Mutating a minibinder against gamma-glutamylcyclotransferase

The target is gamma-glutamylcyclotransferase from Alphaproteobacteria.

Target sequence: MIVCLGWGSLIWNPGDLPIKGGWQADGPVLPLEFARQSGERHITLVVCESGTPCTCLWAELDVPDVEAARSALKTRERLPSTRNAAYWSPGDRSDHFGGEIIEAWAIGRKLDGVVWTGLPPKSPATEKNHDFPSADVVLEHLKALDGEARVKAEEYVRRAPPKVRTPYRTRIEAELDWLPQD

Starting binder: MSEEEEEEEEEILERLLYMLAYYRFVYEFYLERGPEEDLAKDPGFIYVALSIRAYEQAIRDLLARR

Predicted structure:
């Protein structure tokens, strides 16, 4: 069984990602935070050192192997590099933060492969990868959005799994009233 | 279960136990370093705690399938 992890828009908008069945709520516990500015100016969840422990979702992919899963994920996420399509398989994995936790989880479930979005934090103030934004920077960015960019940013935050409770999400809810929705 | 499958499962279990022991050692090292009020928010300590939970669960899952 080859699976994809999810904590963001893959859950409600998988696109052409070949999901087999549905999303399951008993994935690995990973440190997540709303800490990445995307190309469309919204703020997305990433696995990061300063993140808050949250249970991720997972879904089976209808693919022959991990490399096909990585290719499908890269295409759907429009990842700039195949390196950002993080993976685990028996005896092999990419060097991404959280990879040890995912490996243990995958071994315990006797999986044949796992893929996930291995994008780094990215501050909207500097637009640099690996530059972790403060909550104030994230809130200033979201408050400054207007038009379609603001609508998309709000949708992402509100549709993120309700059980993903992070300090940044709490601030966003308090200051922008972007409460969870399905 | 074949002898080859038993050997593979034993190697997996040994690796899981090694990694669990490693993270438990690091956890104890954190407990000895400084003020406890700061540890609950320390990202490195949190990651070590998550790793311990993951390896414990992986071992339980492996043993439950025997």
């Amino acid at each position: 069984m080859i699976v994809c992890l999810g904590w963001g828009s893959l859950i409600w908008n998988p696109g052409d990602l070949p999901i087999k069945g549905g999303w399951q709520a008993d994935g690995p516990v990973l440190p997540l935070e709303f800490a990445r500015q995307s190309g469309e100016r919204h703020i997305t969840l990433v696995v990061c050192e300063s993140g808050t422990p949250c249970t991720c979702l997972w879904a089976e992919l209808d693919v022959p192997d991990v490399e096909a899963a990585r290719s499908a994920l890269k295409t759907r996420e429009r990842l700039p590099s195949t390196r950002n399509a993080a993976y685990w398989s028996p005896g092999d994995r990419s060097d991404h933060f959280g990879g040890e936790i995912i490996e243990a989880w995958a071994i315990g479930r006797k999986l044949d492969g796992v893929v996930w979005t291995g994008l780094p934090p990215k501050s909207p103030a500097t637009e640099k990868n690996h530059d972790f934004p403060s909550a104030d920077v994230v809130l200033e960015h979201l408050k400054a959005l207007d038009g379609e960019a603001r609508v998309k940013a709000e949708e992402y935050v509100r549709r993120a799994p309700p059980k993903v409770r992070t300090p940044y999400r709490t601030r966003i809810e308090a200051e922008l009233d972007w409460l969870p929705q399905d | 279960m074949s002898e080859e499958e038993e050997e593979e499962e034993e190697e997996i279990l040994e690796r899981l136990l090694y990694m669990l022991a490693y993270y438990r050692f690091v956890y104890e090292f954190y407990l000895e370093r400084g003020p406890e009020e700061d540890l609950a928010k320390d990202p490195g300590f949190i990651y070590v705690a998550l790793s311990i939970r993951a390896y414990e669960q992986a071992i339980r899952d492996l043993l439950a399938r025997r």

Every structure and binding effect described here is a computed prediction, not a measurement.

The first variant makes two mutations in the binder's first helix, I12Y and Y23R. The original I12 only grazes target I107, and Y23 hardly reaches target E100. Predicted binding is much stronger. Y12 now rests against I107, while R23 forms a salt bridge with E100. A larger ring probably covers the hydrophobic isoleucine better, and a positive charge suits the glutamate, though their contributions can't be separated. This variant becomes the parent, the design that new mutations build on and are compared with.

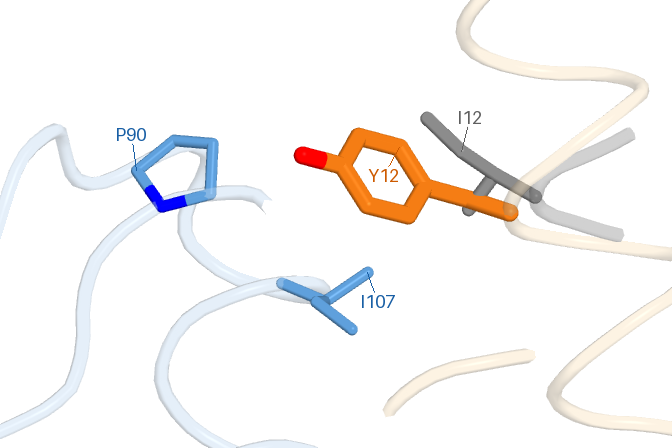
I12Y beside target P90 and I107, with the old side chain gray, the new one orange and target residues blue. Here and below, any dashes link polar atoms that lie close in one sampled model; some don't hold up in repeat predictions, and the text doesn't count them.

Next come A54Y, A58P and R65V, all in helix 3. A54 touches target I101, A58 touches target A104, and R65 hydrogen-bonds to the target's G108 backbone while lying against R109 and K110. Predicted affinity falls sharply, and the binder can't be placed reliably. Proline may disrupt the helix, and tyrosine may not fit where alanine did.

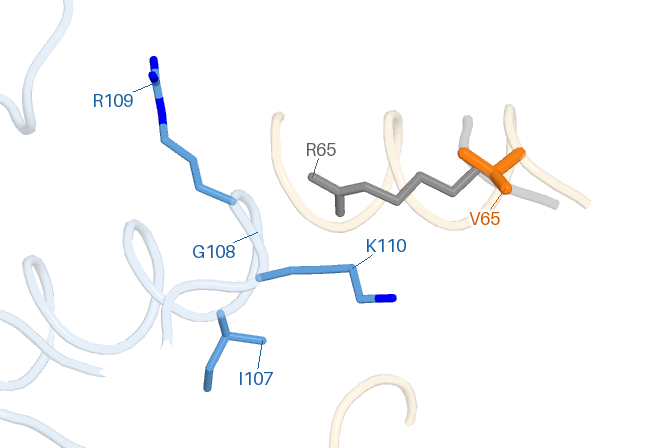
R65V, overlaid on the parent's pose, near target G108, R109 and K110.

E9W, L50Y and D61Q alter, respectively, a salt bridge to target K110, hydrophobic packing with target V29 and P53, and a contact with target G108. This variant is expected to be a far weaker binder. With no dependable structure, the lost charge pair and crowding at position 50 are only plausible causes.

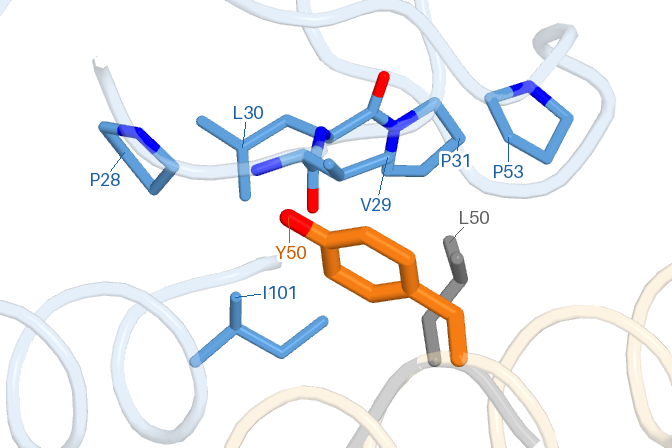
L50Y, overlaid on the parent's pose, among target V29, P53 and I101.

Another variant combines I46S, Y47S and Y55L. In the parent, I46 meets target P53, Y47 spreads across target F97, G98, E100 and I101, and Y55 meets target A104. Predicted binding is much weaker, with no clear docking arrangement. Two small, polar serines probably can't replace so much packing surface.

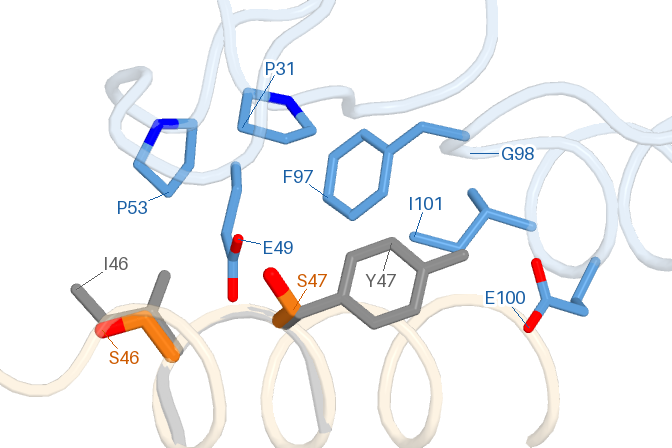
Y47S and I46S, overlaid on the parent's pose, near target P53, F97 and I101.

S51D and A58E change a serine that brushes target I101 and an alanine that sits against target A104. The result is a large fall in predicted affinity. The new contacts are uncertain, but both mutations put negative charge beside nonpolar residues on an already acidic target helix, which is likely unfavorable.

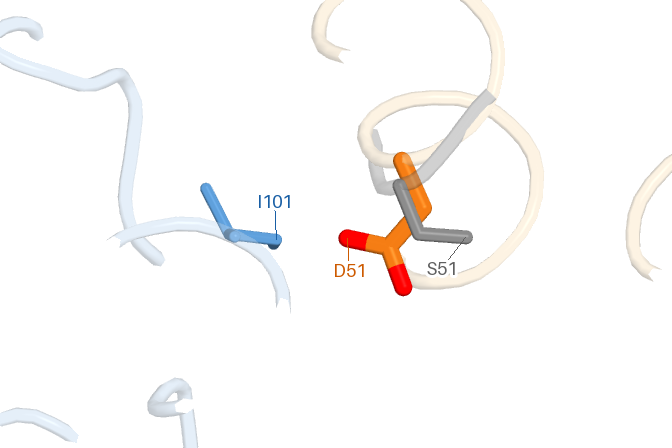
S51D, overlaid on the parent's pose, beside target I101.

Y12V and R65Y replace the ring on target I107 and the arginine bonded to the target's G108 backbone. Predicted binding is weaker. V12 scarcely reaches I107 and Y65 only skims target K110, while binder L16 shifts from target A104 to I107. Shrinking position 12 is a plausible cause, though it isn't tested alone.

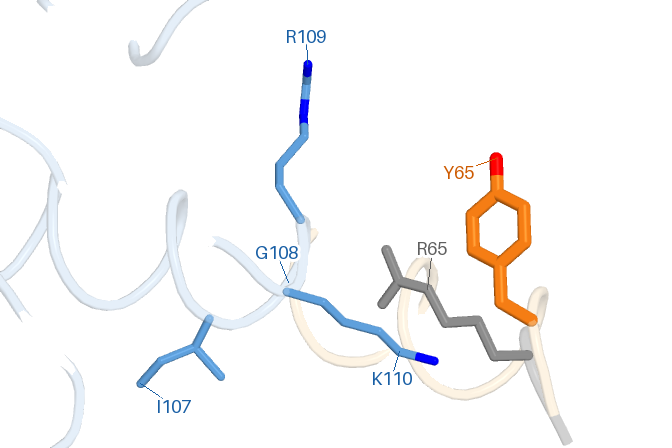
R65Y near target G108, R109 and K110.

R15H, Y47E and L50Y act on a salt bridge to target E103, the aromatic contact around target F97, and the packing against target V29 and P53. Predicted affinity drops steeply, and no trustworthy complex emerges. One suspect is the glutamate at 47, which removes a ring and brings a like charge toward target E100.

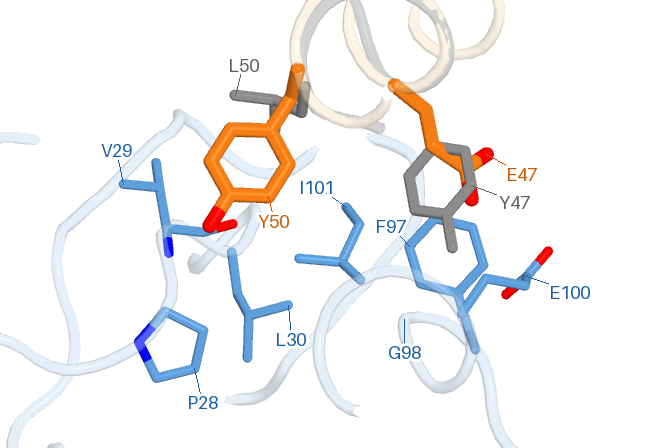
Y47E and L50Y, overlaid on the parent's pose, near target V29, F97, E100 and I101.

The next set is E9W, P43D and R65Q. E9 pairs with target K110, P43 touches target E49 and S50, and R65 bonds to the target's G108 backbone. The variant is expected to be a weaker binder. D43 adds a hydrogen bond to S50 and Q65 keeps the one to G108, but W9 finds no lasting partner. Losing the salt bridge may outweigh the added bond.

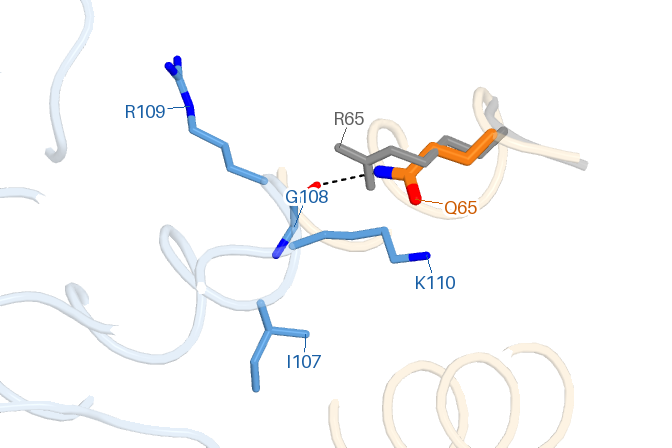
R65Q beside target G108, R109 and K110.

A49V, S51L and R65H follow. A49 has no consistent target contact, S51 lightly touches target I101, and R65 lies along target G108 through K110. Predicted affinity rises. L51 nestles against target E100 and I101, binder L50 regains a contact with I101, and binder Y55 gains packing with E100. V49 stays off the interface and H65 merely brushes K110, so added hydrophobic packing from leucine is the likeliest explanation. All three mutations pass into the new parent.

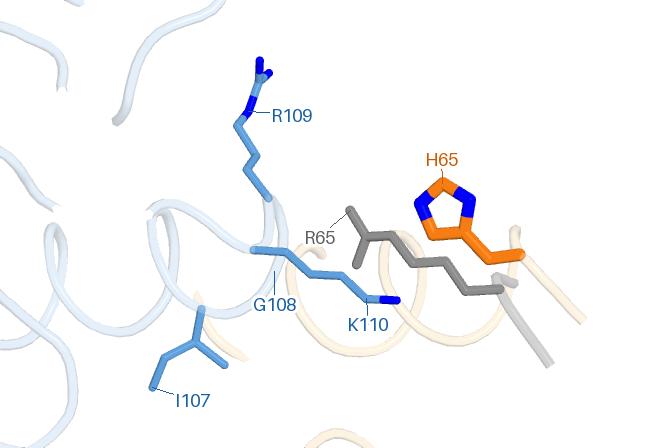
R65H near target G108, R109 and K110.

On this parent, E9Q, L51H and D61N change the salt bridge to target K110, the new leucine on target E100 and I101, and the contact with target G108. Predicted binding is far weaker, and the binder's position becomes uncertain. Neutralizing E9 and making position 51 more polar could both contribute.

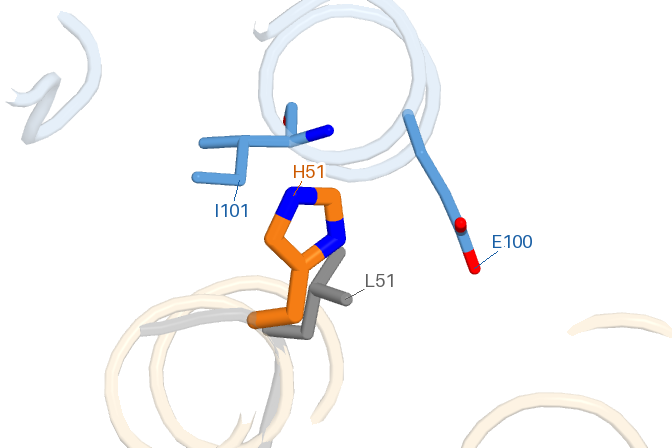
L51H, overlaid on the parent's pose, beside target E100 and I101.

R15F, D38E and H65R replace the arginine paired with target E103, a helix 2 residue with no regular target contact, and the histidine grazing target K110. Predicted affinity is about the same, so the parent stays. F15 leans on target I107, R65 meets K110, and E38 makes no stable contact. New packing may offset the lost salt bridge.

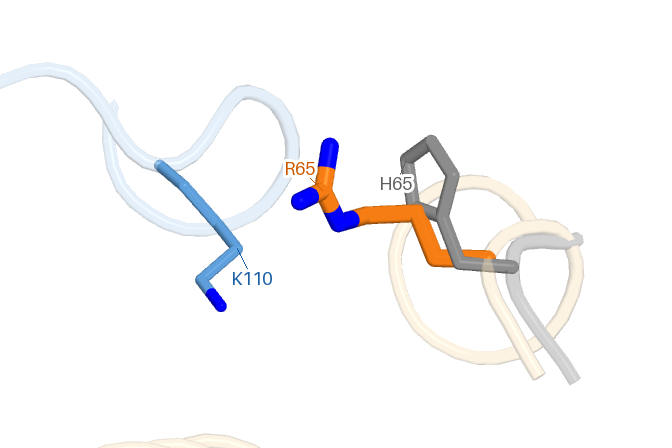
H65R beside target K110.

R15F appears again with D61E, changing the residues that meet target E103 and G108. Predicted binding is essentially unchanged. F15 lies against target E103 and I107, and E61 keeps the G108 contact, suggesting that either acidic side chain fits there.

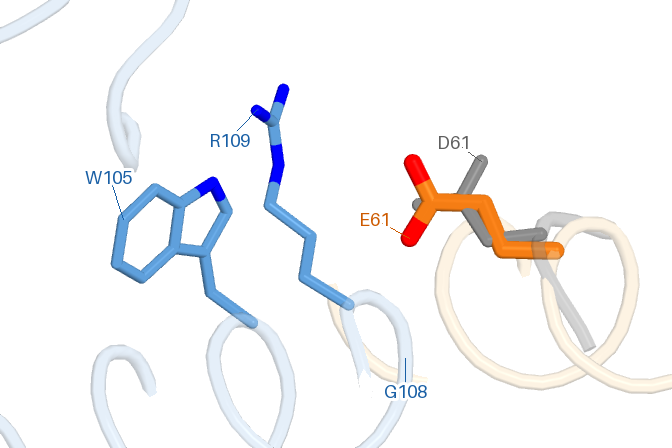
D61E near target W105, G108 and R109.

A related variant combines R15F and D61E, at those same contacts, with E32K, which lies off the interface in helix 1. Predicted affinity stays level with the parent's. F15 and E61 repeat their contacts, and K32 doesn't engage the target, which probably explains why reversing its charge matters little.

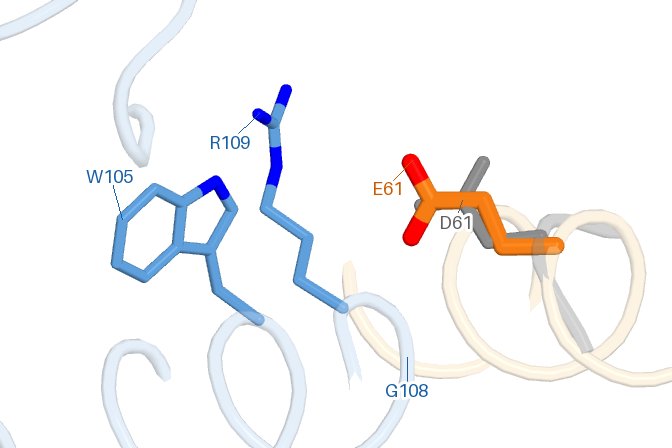
D61E with target W105, G108 and R109.

Y12W, M19L and Y55K come next. Y12 covers target I107, M19 just reaches target E100, and Y55 hydrogen-bonds to E100 while packing against it and target A104. This is expected to be a much weaker binder, and its placement is unresolved. Lysine might pair with E100 but would lack tyrosine's flat surface, and tryptophan may be too bulky at 12.

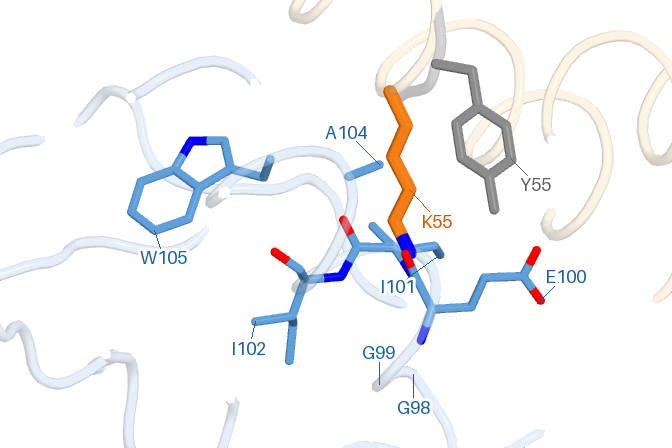
Y55K, overlaid on the parent's pose, near target E100, I101 and A104.

R15F and H65R are then tried as a pair, replacing the salt bridge to target E103 and the light touch on target K110. There is no appreciable change in predicted binding. F15 meets target I107, while R65 contacts K110 and hydrogen-bonds to the target's R109 backbone. Gains and losses may balance, or both may be small.

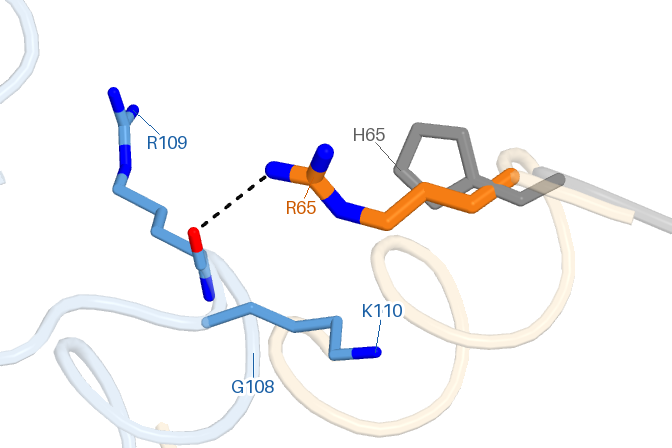
H65R near target G108, R109 and K110.

E36P and H65R change a helix 2 glutamate with no settled target contact and the histidine at the edge of target K110. Predicted affinity holds steady. P36 stays clear of the target, while R65 packs against target R109 and K110 and bonds to the R109 backbone. These extra contacts seem to add little, perhaps because the binder's tip is exposed and flexible.

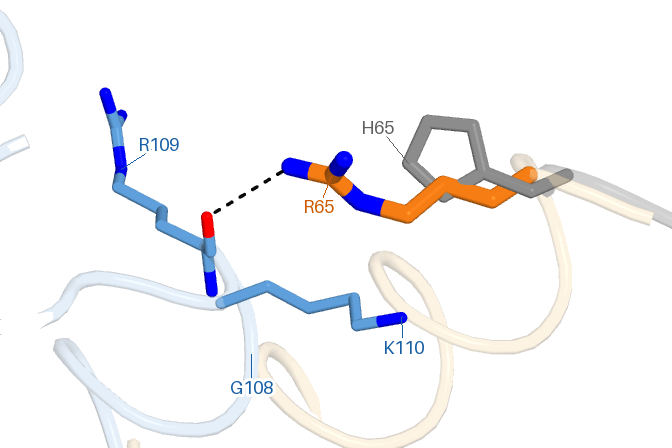
H65R alongside target G108, R109 and K110.

R23Q, Y47H and D61Y alter the salt bridge to target E100, the ring that covers target F97, G98 and I101 and bonds to the G98 backbone, and the contact with target G108. Predicted affinity falls. Q23 loses hold of the target, H47 keeps only F97 and I101, and binder Y55 stops packing against E100. Y61 adds a contact with target R109, apparently too little to make up for the losses around E100.

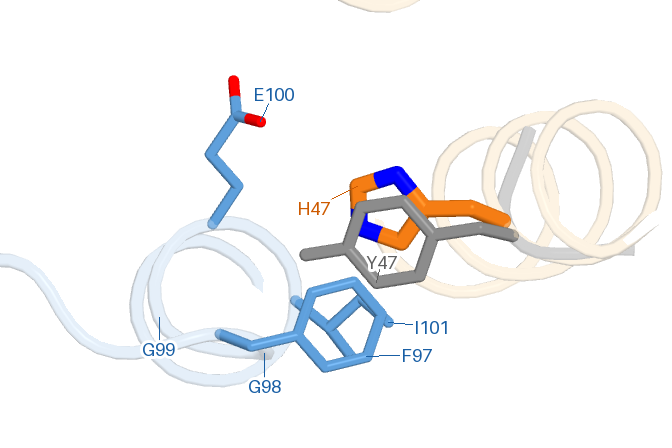
Y47H near target F97, G98, E100 and I101.

The best design overall is the parent carrying I12Y, Y23R, A49V, S51L and R65H, and its predicted binding is much stronger than the starting binder's.

Final sequence: MSEEEEEEEEEYLERLLYMLAYRRFVYEFYLERGPEEDLAKDPGFIYVVLLIRAYEQAIRDLLAHR

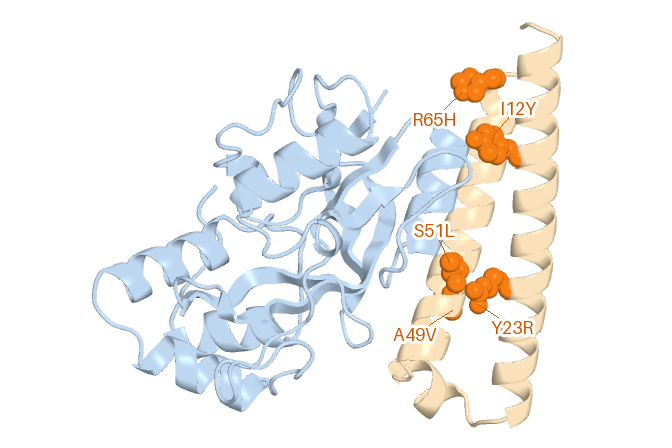
The final complex, with the target pale blue, the binder pale orange and side chains that differ from the start as orange spheres.

The predictions favor a binder that covers the nonpolar side of the target's G99 to R109 helix and pairs with nearby charges. On binder helix 3, that means tyrosines at 47 and 55 for packing and hydrogen bonds, leucines at 50 and 51 around target I101, and I46 against target P53. On helix 1, they favor tyrosine at 12 against target I107, arginine at 23 opposite target E100, and glutamate at 9 opposite target K110. Because mutations come in groups, each preference is an inference.

There is more latitude at binder positions 15 (arginine or phenylalanine), 61 (aspartate or glutamate) and 65 (histidine or arginine). The predictions disfavor variants that remove the tyrosines, break the salt bridges at 9 or 23, put acids at 47, 51 or 58, add bulk at 50 or 54, or place proline at 58 within the helix.